# Tuning a nanobody against a bacterial thymidine kinase

The target is thymidine kinase from an unclassified Bacillota bacterium.

Target sequence: MRSIFFISGVFDSGKTTRLIKIFNDLPMGEAEGFACVKIYNDQQDTVGYALRRLSTNEELMFIYDKRFYDDSFEGHFEYERFVFSKNALRYVSDVIDKALKEPIIKTVFLDEIGTLELNDLGFNDILRKMIRSDKNIYLCINDRHIDDISRKYGINQYHCI

Starting nanobody, numbered sequentially along the chain: QVQLQESGGGLVQAGGSLRLSCAASGSDLSLQPVTWYRQAPGKQREWVATMFIEYPDSYASSVEGRFTLSRDNAKNTVYLQMNSLKPEDTAVYYCNLVARRREYWGQGTQVTVSS

This is the structural model for those sequences.
Amino acid sequence: MRSIFFISGVFDSGKTTRLIKIFNDLPMGEAEGFACVKIYNDQQDTVGYALRRLSTNEELMFIYDKRFYDDSFEGHFEYERFVFSKNALRYVSDVIDKALKEPIIKTVFLDEIGTLELNDLGFNDILRKMIRSDKNIYLCINDRHIDDISRKYGINQYHCI
Amino acid sequence: QVQLQESGGGLVQAGGSLRLSCAASGSDLSLQPVTWYRQAPGKQREWVATMFIEYPDSYASSVEGRFTLSRDNAKNTVYLQMNSLKPEDTAVYYCNLVARRREYWGQGTQVTVSS
């Protein structure tokens, strides 16, 4: 029986660091997923977030704070103070979709689950596929969204960690 | 420290070809996505193409079918082959990657396509 884990906490509470540590402790080659890591400028401002593919450590720019966005994404949408790359979202969806079909992959990780997904945006579609799969799943979720996310995606049994 | 250097730009007639290079030190390009951007005078920087490691390369619709990414891992270099060049391809071309919680950019190489 597969398990679903919520790595929970408030904003900036080390959830991404915990997600990466859990991934690194699993058997090599049996897991896939993405973390969102902060990107800084020379003044140490947080200008945005990159996606890090956990199996390869490849990083690709994903989110800019609007103050620092220079119209460099092909395909984007805005949500509150942030600009999101549609190309990066497609990349995540394609990689996870392939991982869900791969028998050697036992566990899948996805960071930054919250308000976008509650509004049918962001990772909504790939998250539905993950929940219907037989894979173990780790999701980083803000504490305040746990109940709404579990209800929306029909997650009846999960572990908060 | 990661450093990127573009080269291969120049003046070319419309319909011609150029090959741009992005050479790196301080980062292994065989292990990182590399993205090409361009910026025409007075315009915002725009995405051109991304070379991935284990995922198909992606191209902006304005260049798809004309531009092709490749790499030489022994030289730690990514190439952008630009064919069927048009005056609207005139721009400074930059390569970019993300590593060590930072974005890194080259200094750029000028491409000028005359009609």

Every structure here, and every call on whether binding rises, falls or holds, comes from computation rather than measurement.

## Mutant 1

The nanobody takes four swaps: Thr50 to Ile, Phe52 to Gly and Glu54 to Leu in CDR2, and Arg102 to Asn in CDR3. Phe52 rests on the target's Leu60 and Tyr91, and Arg102 forms a salt bridge with its Asp42. The other two make only glancing contact.

The combination is predicted to reduce affinity sharply, and no reliable pose emerges. Losing an aromatic ring and a charge pair could both contribute.

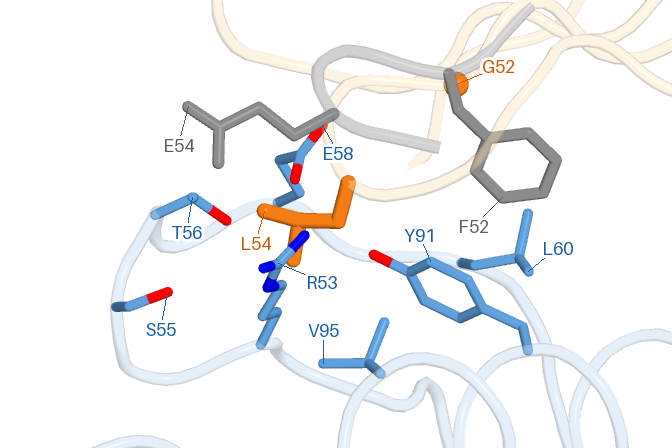
Glu54 to Leu and Phe52 to Gly overlaid on the earlier pose, with old side chains gray, new ones orange, and target residues including Glu58, Leu60 and Tyr91 blue. These views use one predicted model apiece and draw its polar contacts as dashes; the text counts only contacts that most of the models share.

## Mutant 2

In CDR3, Arg101 goes to Ile and Arg102 to Phe. Arg101 lies against the target's Tyr40, sharing a backbone hydrogen bond with it, while Arg102 pairs with Asp42.

The variant shows far poorer predicted binding and cannot be placed confidently. Hydrophobic side chains seem a poor substitute for these long, charged ones.

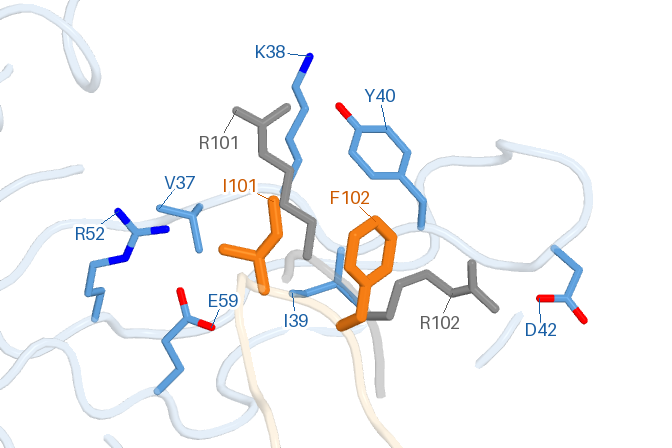
Arg101 to Ile and Arg102 to Phe overlaid on the earlier pose, near target Tyr40 and Asp42.

## Mutant 3

In CDR2, Ile53 goes to Val and Glu54 to Arg. Ile53 packs against the target's Glu58 and makes a backbone hydrogen bond to it. Glu54 only brushes the target's Arg53 and Glu58.

Predicted binding goes up, and this becomes the running best. Val53 keeps the old contacts, while Arg54 adds backbone hydrogen bonds to both target residues and leans on Thr56. The nanobody's Gln44 also gains a hydrogen bond to target Asp71. Removing a negative charge beside Glu58 may help, though neither swap is tested alone.

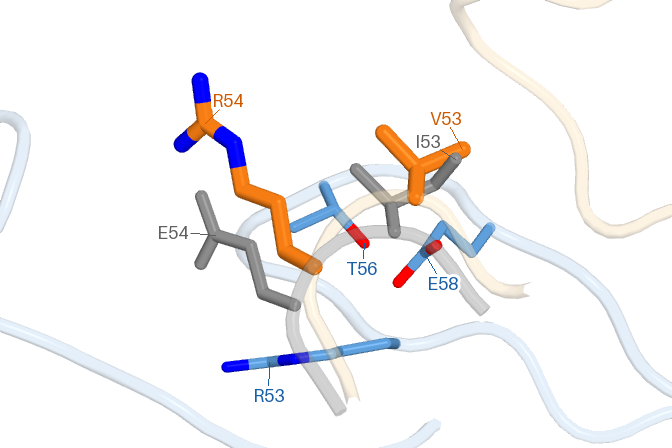
Glu54 to Arg and Ile53 to Val beside target Arg53, Thr56 and Glu58.

## Mutant 4

The single swap is Arg101 to Asp. Besides its backbone bond, this CDR3 arginine touches the target's Val37 and Tyr40 and sits near a like charge, the target's Arg52.

The binder is predicted to fall far short of the running best, with no dependable pose. Reversing the charge looks attractive on paper, but Asp is probably too short to replace arginine's packing.

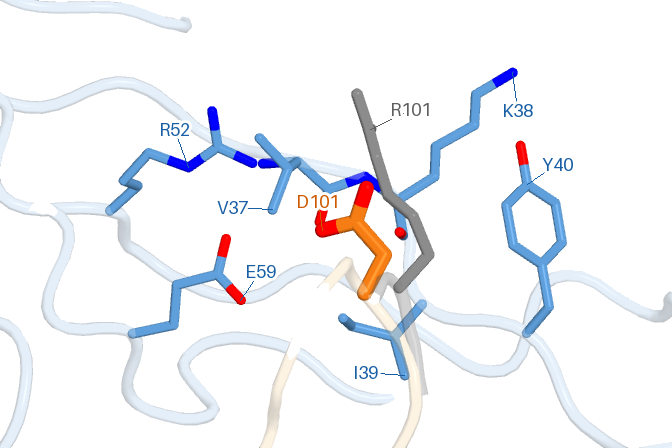
Arg101 to Asp overlaid on the earlier pose, near target Val37, Tyr40 and Arg52.

## Mutant 5

Thr35 goes to Lys in CDR1, and Tyr55 to Asp in CDR2. Thr35 grazes the target's Leu60. Tyr55 packs against Tyr91 and Asp94 on a target helix and hydrogen-bonds to Asp94.

The pair is predicted to lower affinity greatly, leaving the pose uncertain. Asp55 would trade the ring for a negative charge facing Asp94, and Lys35 may be unwelcome beside a leucine.

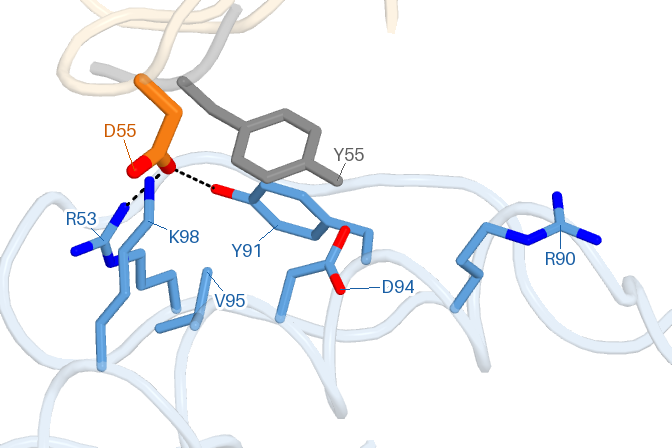
Tyr55 to Asp near target Tyr91, Asp94 and Val95.

## Mutant 6

In CDR1, Pro33 goes to Thr. The proline sits against the target's Glu58 and Glu59.

The variant shows better predicted binding and takes over as the running best. Thr33 hydrogen-bonds to Glu58, and the nanobody's Val98 picks up contact with target Ile39. The likely advantage is that threonine can donate a hydrogen bond to this acidic patch, which proline cannot.

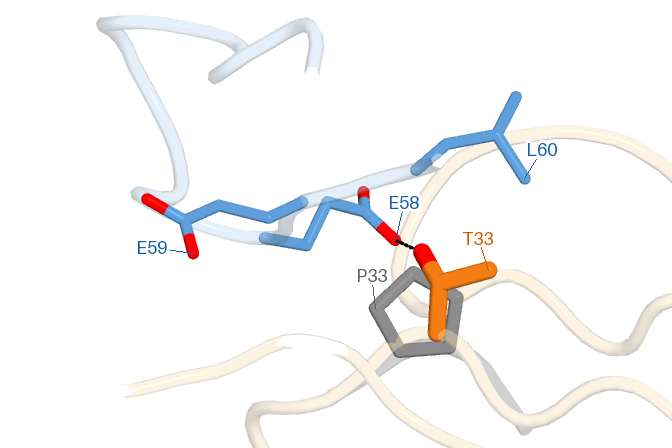
Pro33 to Thr beside target Glu58, Glu59 and Leu60.

## Mutant 7

Leu31 goes to Lys in CDR1, and Val98 to Ile in CDR3. Leu31 skims the target's Glu58, while Val98 nestles against its Ile39, Glu59 and Met61.

Predicted binding stays about where it was, so neither swap is kept. Lys31 remains peripheral, and Ile98 exchanges Ile39 for Ala50, apparently an even trade.

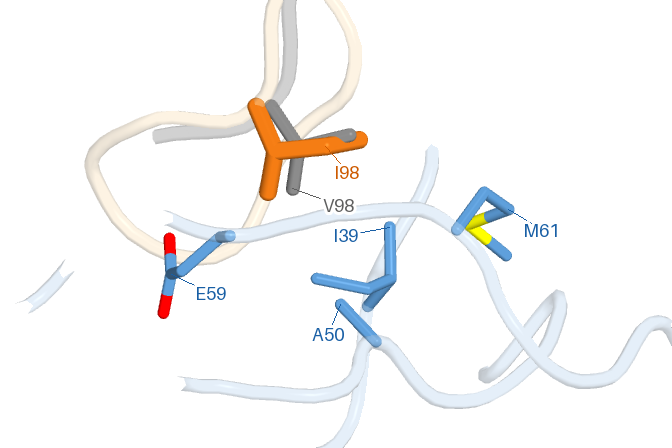
Val98 to Ile among target Ile39, Ala50, Glu59 and Met61.

## Mutant 8

CDR2 takes Phe52 to Met, Tyr55 to Asn and Tyr59 to Ser, and CDR3 takes Ala99 to Leu. Phe52 and Tyr55 together cover the target's Leu60, Tyr91, Asp94 and Val95. The other two hardly reach the target.

The model puts this binder well behind the running best and finds no convincing pose. Removing both rings around Tyr91 is the likeliest cause.

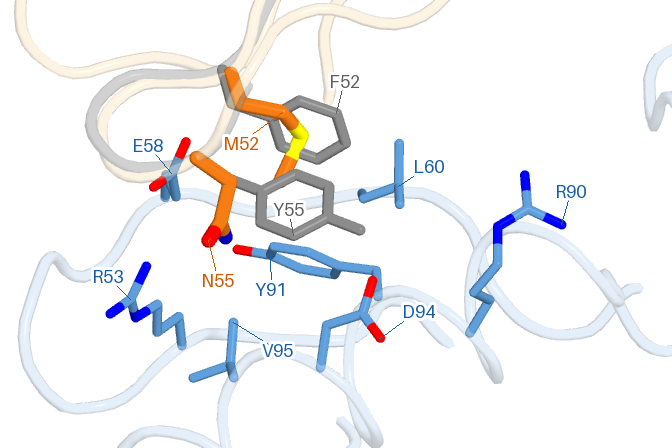
Tyr55 to Asn and Phe52 to Met overlaid on the earlier pose, near target Leu60, Tyr91 and Asp94.

## Mutant 9

Thr35 goes to Ser and Phe52 to Ser. Thr35 lightly touches the target's Leu60, and Phe52 spans Leu60 and Tyr91.

A large loss of affinity is predicted, without a trustworthy pose. Since Thr to Ser is a mild change, suspicion falls on Ser52, which is too small and polar to cover that hydrophobic surface.

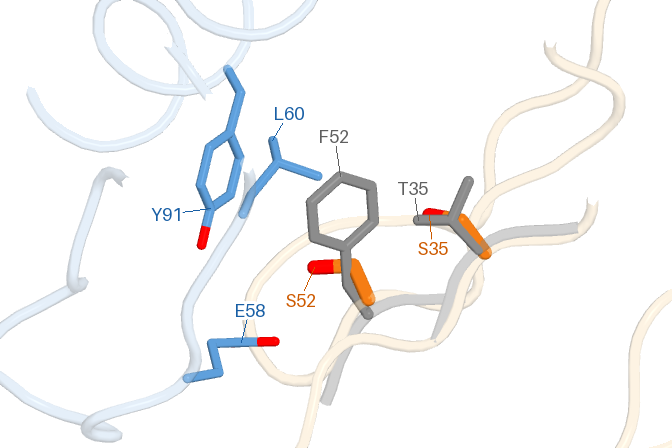
Phe52 to Ser and Thr35 to Ser overlaid on the earlier pose, near target Leu60 and Tyr91.

## Mutant 10

CDR2 takes Val53 to Ile and Arg54 to Ser, both at the target's Glu58. CDR3 takes Val98 to Tyr and Glu103 to Lys. Both old CDR3 residues touch target Met61, and Glu103 also packs against and hydrogen-bonds to Tyr64.

The variant shows much poorer computed binding and no settled pose. With two contact patches disturbed at once, no single swap can be blamed.

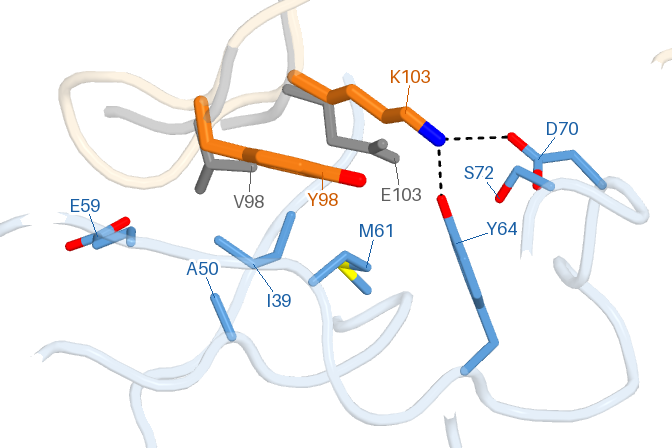
Val98 to Tyr and Glu103 to Lys near target Ile39, Met61 and Tyr64.

## Mutant 11

Arg102 alone goes to Met. The arginine lies against the target's Tyr40 and makes the salt bridge to Asp42.

Predicted binding goes down. Met102 still touches Asp42, but both the charge pair and the Tyr40 contact are gone, suggesting that length without charge is not enough.

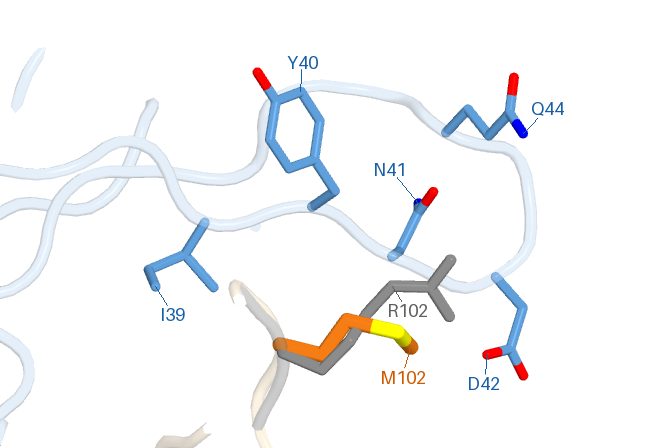
Arg102 to Met beside target Tyr40 and Asp42.

## Mutant 12

Val98 goes to Ile, this time by itself. The valine contacts the target's Ile39, Glu59 and Met61.

The binder appears to roughly match the running best in the model, so valine stays. Ile98 reaches Ala50 and Leu60 but lets go of Ile39. The extra carbon seems to shift the packing without improving it.

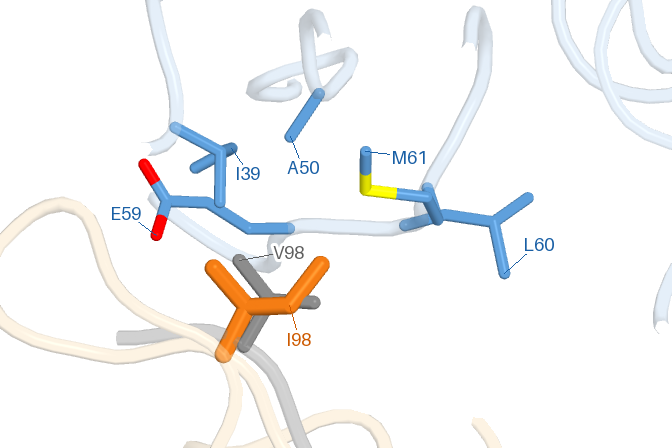
Val98 to Ile among target Ile39, Ala50, Leu60 and Met61.

## Mutant 13

In CDR2, Val53 goes to Pro and Tyr55 to Asn. Val53 makes the backbone hydrogen bond to target Glu58, and Tyr55 lies on the helix carrying Tyr91.

These swaps are expected to cut affinity steeply, and the pose is unresolved. Proline has no backbone NH to donate and asparagine has no ring, so either could be responsible.

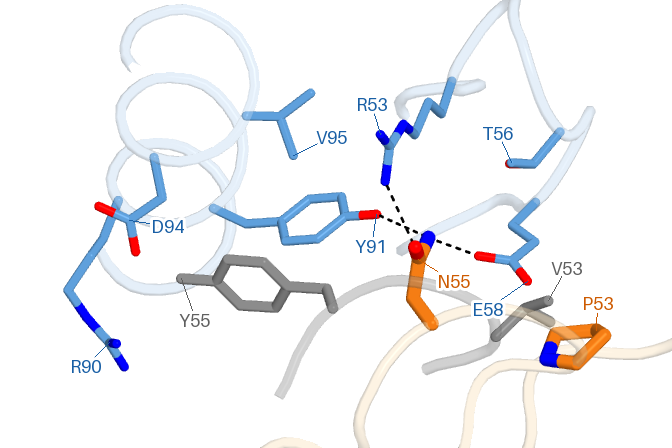
Tyr55 to Asn and Val53 to Pro near target Glu58, Tyr91 and Asp94.

## Mutant 14

The swaps are Leu31 to Tyr, Arg54 to Ser, Tyr55 to Phe and Tyr59 to Ser. Arg54 engages the target's Arg53, Thr56 and Glu58, and Tyr55 hydrogen-bonds to its Asp94. Leu31 and Tyr59 are at the fringe.

The variant shows far weaker predicted binding. Phe55 keeps the ring's packing but loses the hydrogen bond, and Ser54 holds only the backbone bond to Arg53. Tyr31 stays marginal and Ser59 loses contact. The missing polar links plausibly explain the drop.

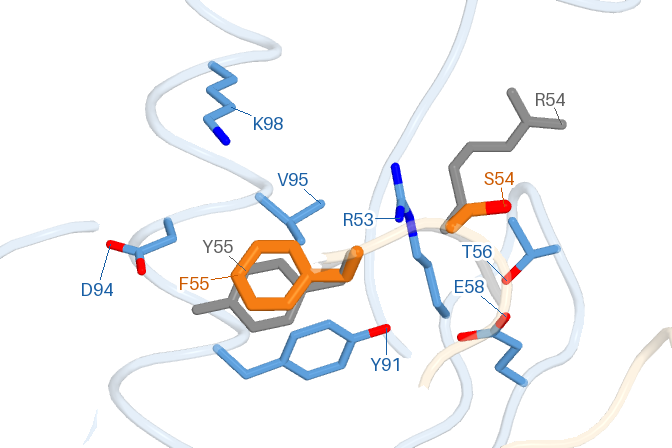
Tyr55 to Phe and Arg54 to Ser near target Arg53, Glu58, Tyr91 and Asp94.

## Mutant 15

Gln32 goes to Lys in CDR1, Ser58 to Thr in CDR2, and Ala99 to Gln and Glu103 to Ile in CDR3. Only Glu103 has substantial contacts, with the target's Met61 and Tyr64.

Computed binding goes up, and all four swaps enter the running best. Ile103 gives up the hydrogen bond to Tyr64 but packs across Ile39, Met61 and Tyr64, while Val98 releases Ile39. The other three new residues touch little or nothing. A hydrophobic side chain probably suits this greasy patch, though its share of the gain is not isolated.

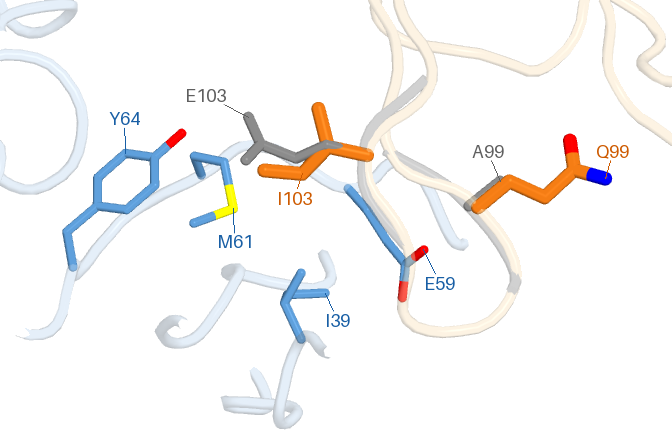
Glu103 to Ile and Ala99 to Gln near target Ile39, Glu59, Met61 and Tyr64.

## Mutant 16

Ile103 goes to Ala, trimming the side chain that spans the target's Ile39, Met61 and Tyr64.

The binder is predicted to trail the running best by a wide margin. Ala103 merely brushes Ile39, and the nanobody's Val98 loses Met61. This patch appears to need enough bulk to cover it.

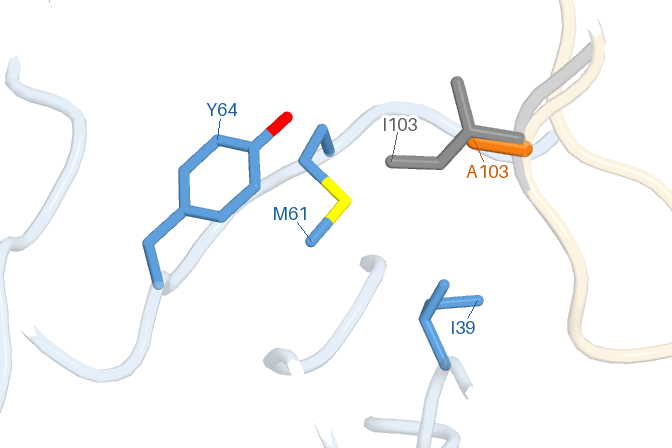
Ile103 to Ala beside target Ile39, Met61 and Tyr64.

## Mutant 17

Val98 goes to Tyr. The valine now rests on the target's Glu59 and Met61.

The swap is predicted to reduce affinity heavily. Tyr98 reaches Ile39 and Met61, but the nanobody's Ile103 loses both Met61 and Tyr64. The ring probably crowds out its neighbor.

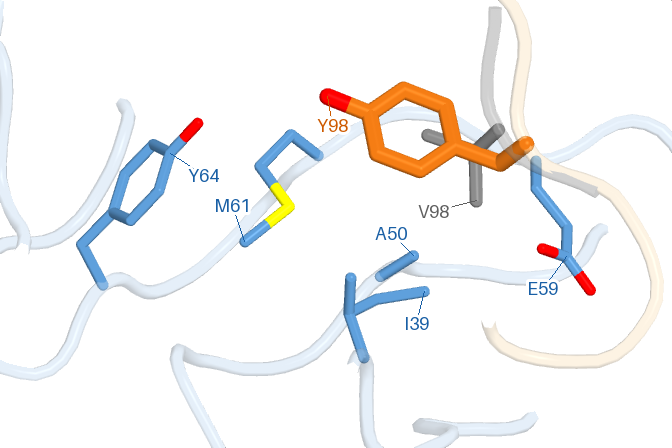
Val98 to Tyr among target Ile39, Glu59, Met61 and Tyr64.

## What this target wants

The best design overall is mutant 15, which also carries the swaps from mutants 3 and 6. It has a confidently modelled interface and is predicted to bind far better than the starting nanobody.

Final sequence: QVQLQESGGGLVQAGGSLRLSCAASGSDLSLKTVTWYRQAPGKQREWVATMFVRYPDTYASSVEGRFTLSRDNAKNTVYLQMNSLKPEDTAVYYCNLVQRRRIYWGQGTQVTVSS

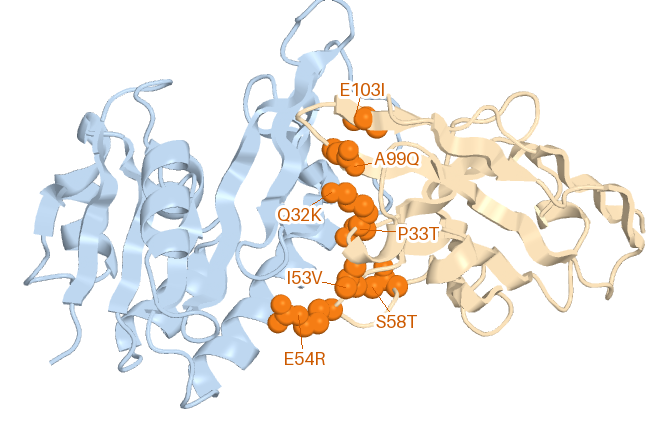
The final complex, with the target pale blue, the nanobody pale orange and the side chains changed from the start as orange spheres.

In CDR3, the predictions favor a sizeable hydrophobic residue such as Ile103 over the target's Ile39, Met61 and Tyr64, with a compact Val or Ile at 98 beside it. They also favor Arg101 against target Tyr40 and Arg102 paired with Asp42.

Around the target's Glu58, they favor hydrogen-bonding partners: Thr33 and the backbone bonds of Val53 and Arg54. Phe52 and Tyr55 appear to anchor the nanobody at target Leu60, Tyr91 and Asp94, although both were only changed alongside other residues. Framework Tyr37, Gln44, Arg45 and Trp47 hold the target's Asp70 to Glu74 loop and were never varied.

The clearest things to avoid, according to the predictions, are an acid at 101, an uncharged residue at 102, a tiny side chain at 103 and a bulky ring at 98.